Scientist: The target is a RelE/ParE family toxin from a type II toxin-antitoxin system. The site is one of its helices and the loop that follows, with the N-terminus nearby.

Target sequence: MFFYKTPAGNEPVRNWLKVLPPEEKKSIGEDIKAVEMSWPIGLPLVRKMDAELWEVRTDLPNKISRVVFTVWKGFMVLLHGIMKKSQKTPQEDLELAKKRRNAVRRGGATDEE

The starting design, a 63-residue minibinder: MSELEKLLEIARKGIRTEAEARKAARALIAAGKSADGEEREFYREILRELIDVAIKNGWMEEI

The two are predicted to dock like this:
Amino acid sequence: MFFYKTPAGNEPVRNWLKVLPPEEKKSIGEDIKAVEMSWPIGLPLVRKMDAELWEVRTDLPNKISRVVFTVWKGFMVLLHGIMKKSQKTPQEDLELAKKRRNAVRRGGATDEE
Amino acid sequence: MSELEKLLEIARKGIRTEAEARKAARALIAAGKSADGEEREFYREILRELIDVAIKNGWMEEI
């Protein structure tokens, strides 16, 4: 499992997790690991968003966490984190995740590590 | 009852390999898929304990 790294060297999902309350980070992290452990049978934790694009949903007391990922060469790559009460992933977030998926699958920046 | 006992037995007998942990995780997810609210949350709690065991044994990295 890898964190997507921007061209500038930032890891958006890692940084997003760091600023969450510890109990939320723990719940989200455990669900991500459960998906990695059971892949491709990630249901009901996982929803497919687009070709080679999925999200892990974690229900929290008053909100839903969504971590969007792709799978490349057998590895989960975490692309984007979203914290909202909304039933739908906003279009902006989906387009950002698609862009990052494409970069990962074309460039292979995580391949060497 | 019988399903609960099987899941507890898996946890208690000790998961000794990554392959065993992955098999147990898939079984817990499948059981939770067919369960309702409280029972589903119980299976999810066992799954979280299994993940913690896997991390402690070095089979998975903590996020």

Colleague: The structures here are computed rather than measured, and each substitution's effect is inferred from how a prediction model scores the interface. The starting design has no reliable placement on the target.

Scientist: What does Leu50 to Lys do, in the binder's third helix?

Colleague: Computed binding goes down. A charge replaces a hydrophobic side chain, but neither version docks convincingly, so contacts cannot explain the drop.

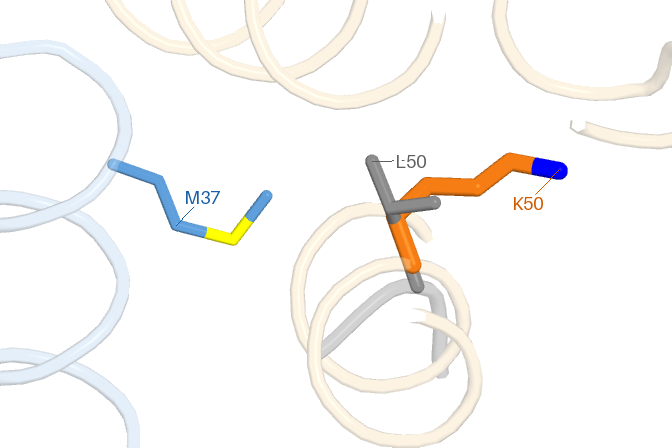
Leu50 to Lys near target Met37, with the old side chain gray, the new one orange and the target blue. Here and below, any dashes link polar atoms that lie close in one sampled model; the text counts only contacts that most of the models share.

Scientist: And Ile29 to Lys, in the second helix?

Colleague: That variant is a poorer predicted binder than the start. Losing a branched hydrophobic group may cost packing, though there is no dependable complex to check.

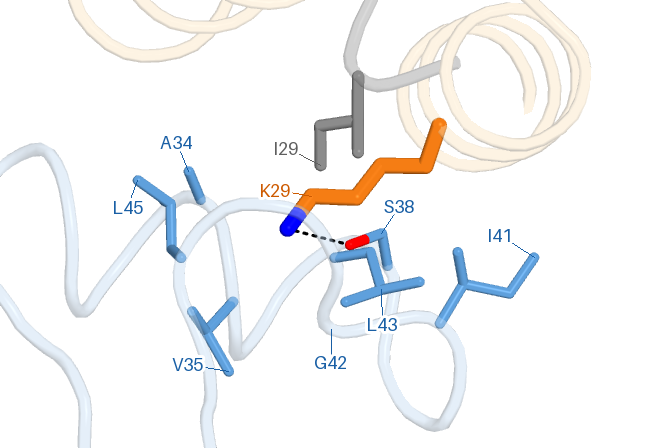
Ile29 to Lys, with target residues including Ala34, Ile41 and Leu45.

Scientist: What about its neighbour, Ala30 to Met?

Colleague: Computed binding is essentially unchanged. The longer side chain leaves the docking unsettled, and the start remains the running best.

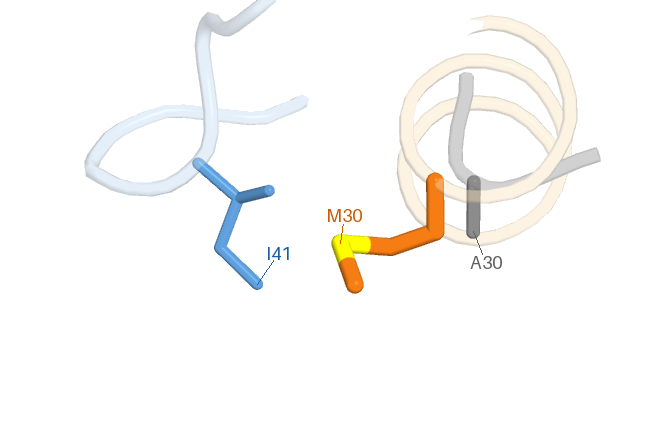
Ala30 to Met beside target Ile41.

Scientist: Ala21 to Gly in the second helix, with Ile51 to Leu in the third?

Colleague: The pair is inferior by the score. Glycine tends to destabilize helices, but with two substitutions and no trustworthy placement, that explanation is a guess.

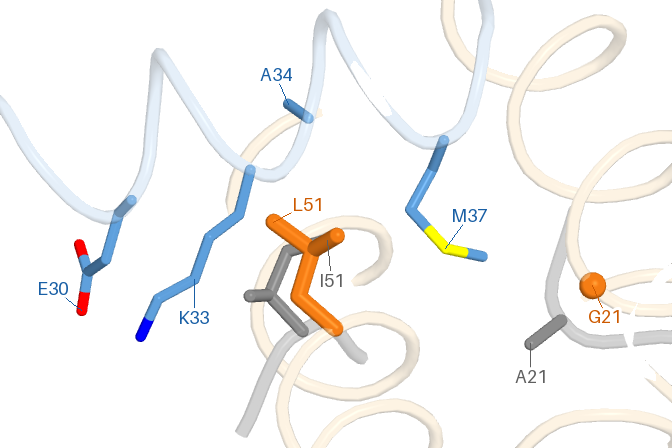
Ile51 to Leu and Ala21 to Gly, with target Glu30, Lys33, Ala34 and Met37.

Scientist: How about Met60 to Leu and Glu61 to Thr, in the binder's tail?

Colleague: This variant is predicted to bind more weakly, so the start stays. Its position on the target is uncertain, leaving the cause open.

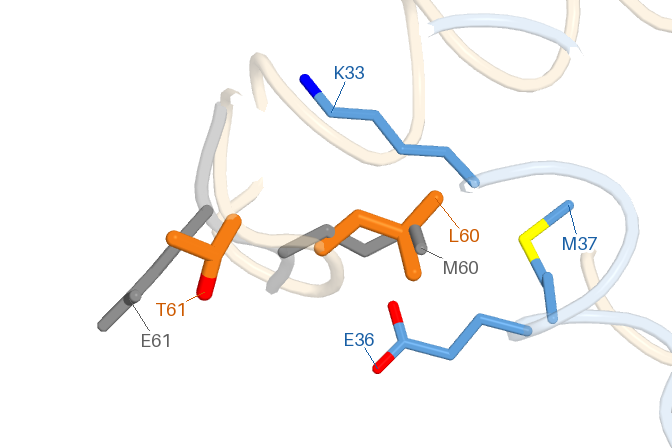
Met60 to Leu and Glu61 to Thr, with target Lys33, Glu36 and Met37.

Scientist: Take Glu20 to Asp and Arg26 to Gln in the second helix, with Arg40 to Lys and Asp52 to Glu in the third.

Colleague: Computed binding goes up, and this becomes the running best. The binder now has a defined placement. Its Gln26 rests against target Ser38 and Ile41, where a neutral amide may fit more easily than a long, charged arginine. Binder Glu52 forms a salt bridge with target Lys26, though it also lies against the like-charged Glu30. Asp20 and Lys40 make no consistent contact. No single substitution can take the credit.

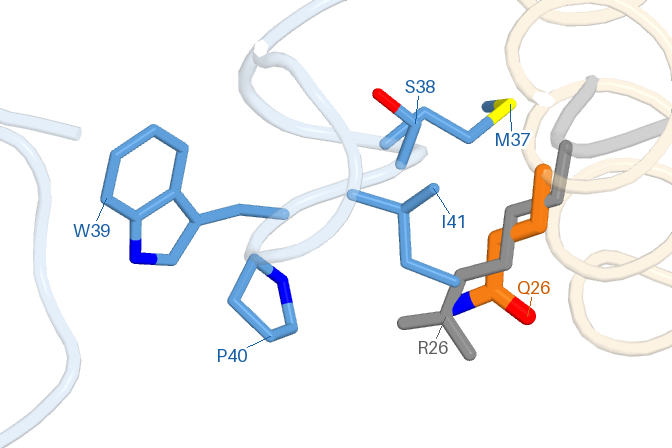
Arg26 to Gln, with target residues Met37 through Ile41.

Scientist: On that background, what of Lys6 to Arg in the first helix, Ala35 to Ile in a loop, Glu38 to Ser in the third helix and Glu61 to Lys?

Colleague: The variant is superior by the score, and all four carry forward. The first three stay off the interface, while position 61 trades a backbone hydrogen bond to target Lys33 for a glancing touch. Elsewhere, binder Ile29 gains packing with target Ala34, and binder Leu47 with target Glu30. Yet some other packing disappears, and binder Arg48 loses its salt bridge to target Asp31. The helices may sit better overall, but the contacts give no clear reason.

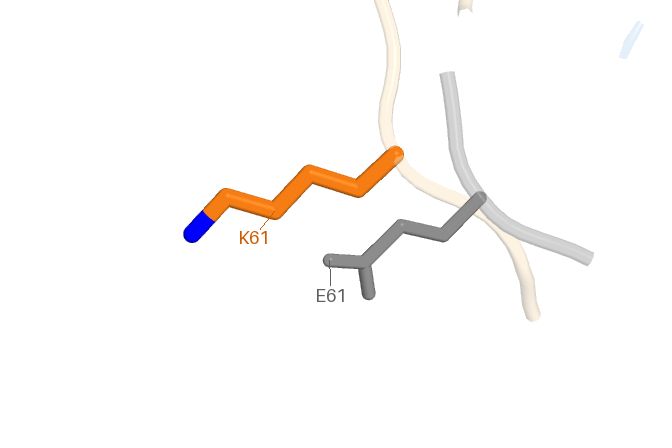
Glu61 to Lys, with no target residue near enough to draw.

Scientist: What happens with Ala25 to Glu in the second helix, plus Arg44 to Met, Leu47 to Met and Arg48 to Glu in the third?

Colleague: Computed binding falls sharply, and the defined placement is lost. In the running best, Arg44 forms salt bridges with target Glu30 and Asp31 and hydrogen bonds to the backbone of target Ser27, while Arg48 also pairs with Glu30. Removing both arginines and adding acids probably spoils that charge match. The packing of binder Ala25 on target Met37, and of binder Leu47 on target Glu30 and Ala34, may suffer too.

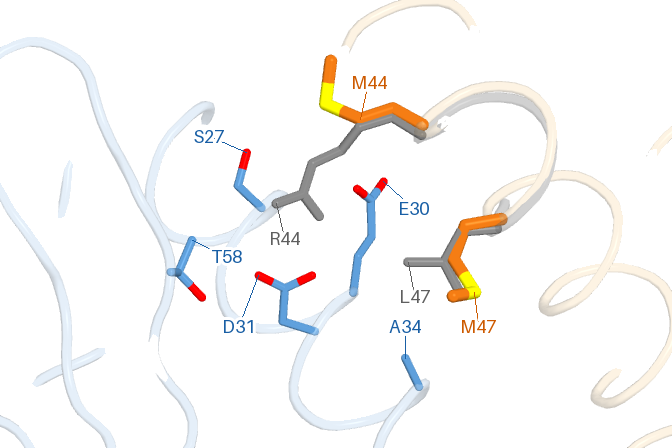
Arg44 to Met and Leu47 to Met, overlaid on the earlier design's pose, with target Ser27, Glu30, Asp31, Ala34 and Thr58.

Scientist: And Gln26 to Asp, Ala30 to Val, Met60 to Leu and, also in the tail, Glu62 to Asp?

Colleague: That is a much poorer predicted binder, with no reliable docking. Binder Gln26 hydrogen bonds to the backbone of target Ser38, which the shorter aspartate, lacking a side-chain donor, may be unable to do. Binder Met60 lies against target Lys33 and Met37, whereas Ala30 and Glu62 only graze the target. Positions 26 and 60 are therefore the likelier causes.

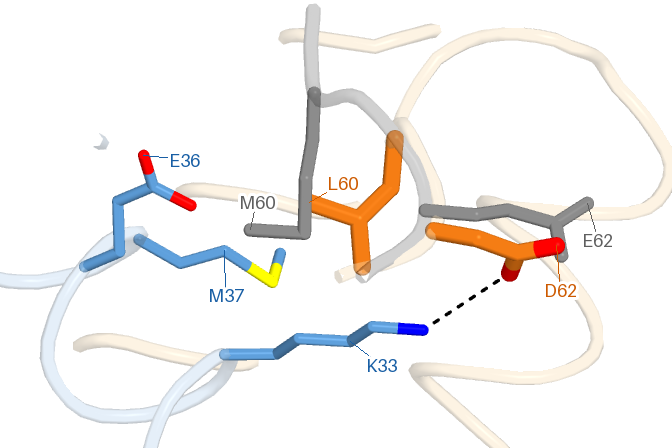
Met60 to Leu and Glu62 to Asp, with target Lys33, Glu36 and Met37.

Scientist: What about Ser2 to Thr, near the binder's N-terminus, with Ala21 to Leu?

Colleague: It is predicted to bind more tightly and becomes the running best. Binder Ala21 only brushes target Met37, while the larger leucine packs against that hydrophobic side chain. Binder Ile51 now reaches Met37 too, and binder Arg22 and Ala25 settle against target Ser38, although Arg22 loses a hydrogen bond and Ile63 some packing. Position 2 has no consistent contact either way, so Leu21 is the probable contributor, though it is not tested alone.

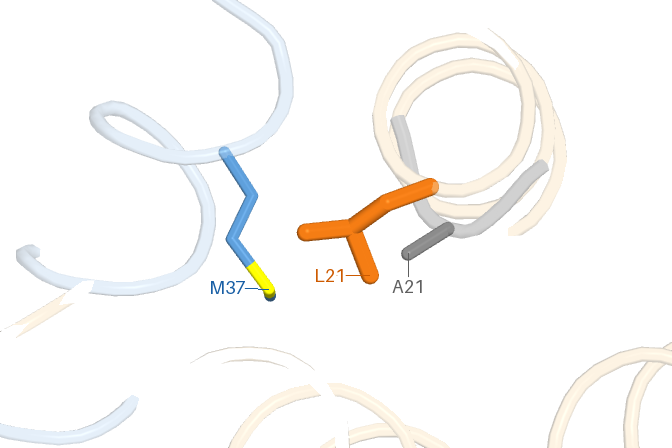
Ala21 to Leu beside target Met37.

Scientist: And the binder's Lys33 to Phe, in the second helix?

Colleague: Computed binding rises, and Phe33 is kept. Both side chains touch target Pro44, but an aromatic face generally stacks well on a proline ring, which may explain the gain. Target Ile41 also changes partners, from binder Gln26 to the hydrophobic Ile29.

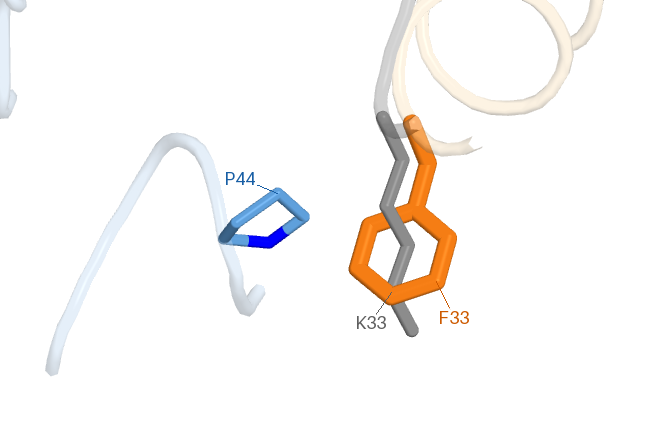
Binder Lys33 to Phe beside target Pro44.

Scientist: What does Met60 to Leu do by itself?

Colleague: It is far inferior by the score. Both side chains contact target Lys33, Glu36 and Met37, and some packing is even gained elsewhere, so the contacts don't explain it. Perhaps the long, flexible methionine follows this surface more closely than branched leucine can.

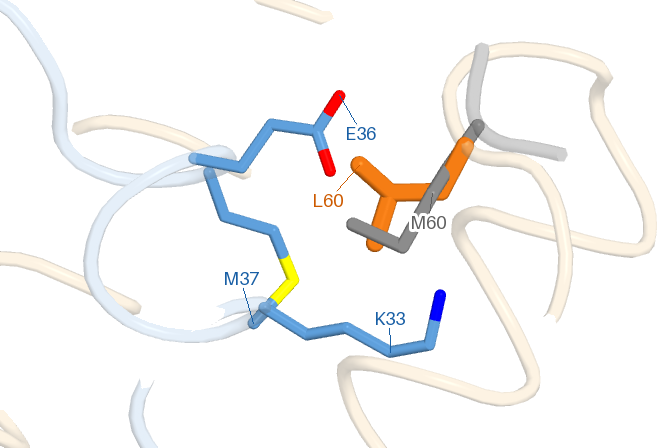
Met60 to Leu, with target Lys33, Glu36 and Met37.

Scientist: Consider Leu21 to Thr, Arg22 to Gly, Ile51 to Thr and, at the tail's tip, Ile63 to Arg.

Colleague: The variant is predicted to bind far more weakly, and its placement becomes uncertain. All four original residues pack on the target: Leu21 on Met37, Arg22 on Ser38, Ile51 on Glu30, Lys33 and Met37, and Ile63 on Met1, Phe3 and Lys33. Smaller or more polar replacements plausibly strip away that cover, though their shares cannot be separated.

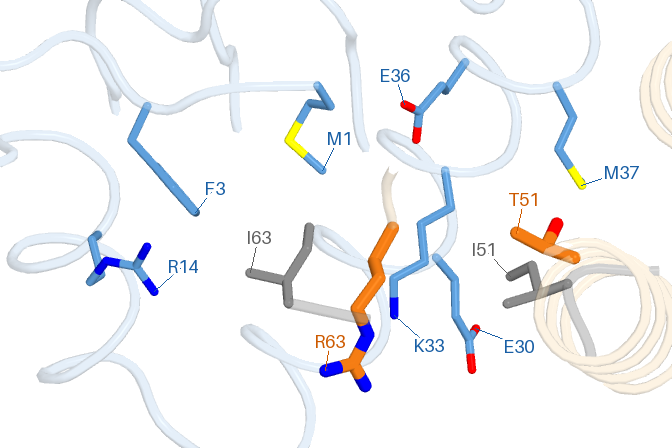
Ile51 to Thr and Ile63 to Arg, overlaid on the earlier design's pose, with target residues including Met1, Phe3, Glu30, Lys33 and Met37.

Scientist: How do Ile29 to Val and Phe33 to Arg fare with Arg48 to Asp and Ala54 to Gly in the third helix?

Colleague: Computed binding drops steeply. Binder Ile29 spans target Ala34, Ile41 and Leu45, but the shorter valine retains only Leu45. Binder Arg33 still meets target Pro44, without an aromatic ring. Asp48 turns a salt bridge with target Glu30 into a likely repulsion, and Gly54 loses a faint touch on target Met37. Any of these could contribute.

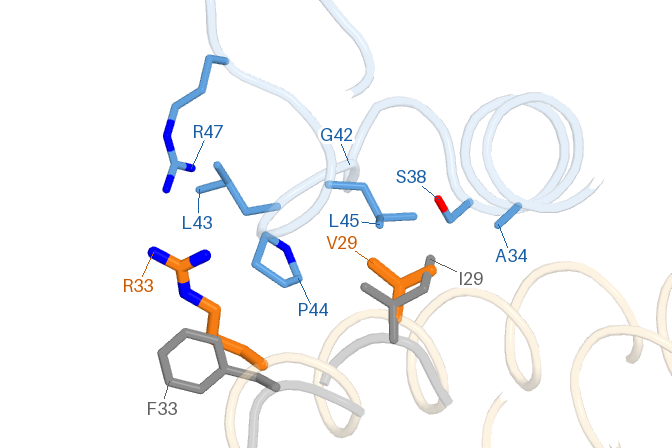
Ile29 to Val and Phe33 to Arg, with target residues including Ala34, Pro44 and Leu45.

Scientist: What about Leu21 to Ala, Phe33 to Lys, Leu47 to Lys and Met60 to Tyr?

Colleague: Together they make a far poorer predicted binder. The first two undo carried substitutions, giving up packing on target Met37 and the ring against target Pro44. Binder Lys47 gains a salt bridge with target Asp31 but stops packing on Glu30, and the bulkier Tyr60 keeps methionine's partners. The new charge pair apparently cannot offset the rest.

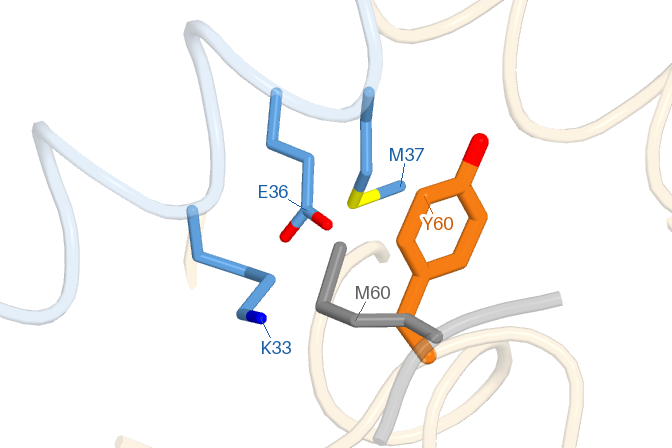
Met60 to Tyr, with target Lys33, Glu36 and Met37.

Scientist: And Arg16 to His, in a binder loop, with Met60 to Leu?

Colleague: By the score, it is far inferior to the running best. Neither residue at position 16 engages the target, and Leu60 has the same neighbours as methionine. Since Met60 to Leu alone causes a large drop, it probably accounts for this one.

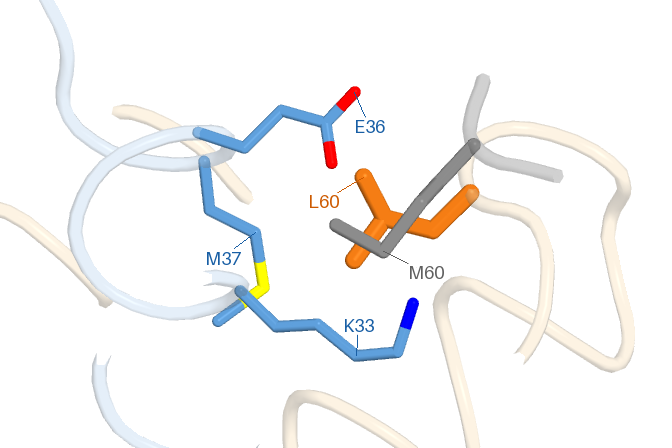
Met60 to Leu beside target Lys33, Glu36 and Met37.

Scientist: Which design is best overall?

Colleague: The one formed by adding Lys33 to Phe, which also carries Thr2, Arg6, Asp20, Leu21, Gln26, Ile35, Ser38, Lys40, Glu52 and Lys61. It is a far better predicted binder than the start, with a confidently modelled interface.

Its sequence: MTELERLLEIARKGIRTEADLRKAAQALIAAGFSIDGSEKEFYREILRELIEVAIKNGWMKEI

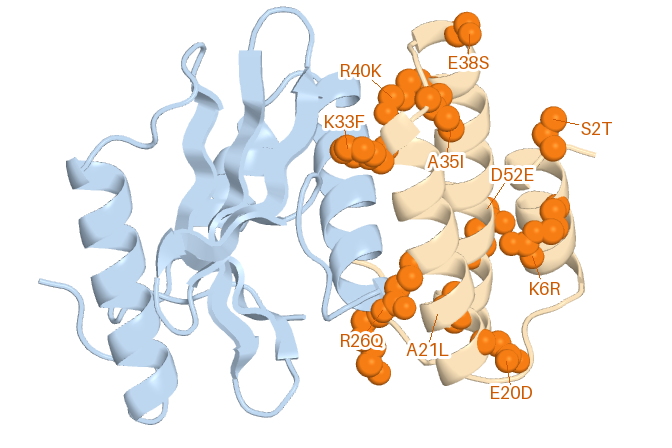
The whole final complex, with the target pale blue, the binder pale orange and side chains that differ from the start as orange spheres.

Scientist: So what does this target want from a binder?

Colleague: The predictions favor hydrophobic cover around target Met37, supplied by binder Leu21, Ala25, Leu50, Ile51 and Met60. Along the second helix, they favor a neutral hydrogen-bonding side chain at 26 for target Ser38, isoleucine at 29 for target Ala34, Ile41 and Leu45, and an aromatic ring at 33 for target Pro44. On the third helix, arginines at 44 and 48 complement the acidic patch of target Glu30 and Asp31, with binder Leu47 packed alongside. The tail's Ile63 covers target Met1 and Phe3.

The clearest evidence, from single substitutions, supports phenylalanine over lysine at 33 and methionine over leucine at 60. The rest relies mostly on grouped substitutions and modelled contacts. Those argue against acids facing the acidic patch, and against shrinking the hydrophobic side chains or making them polar.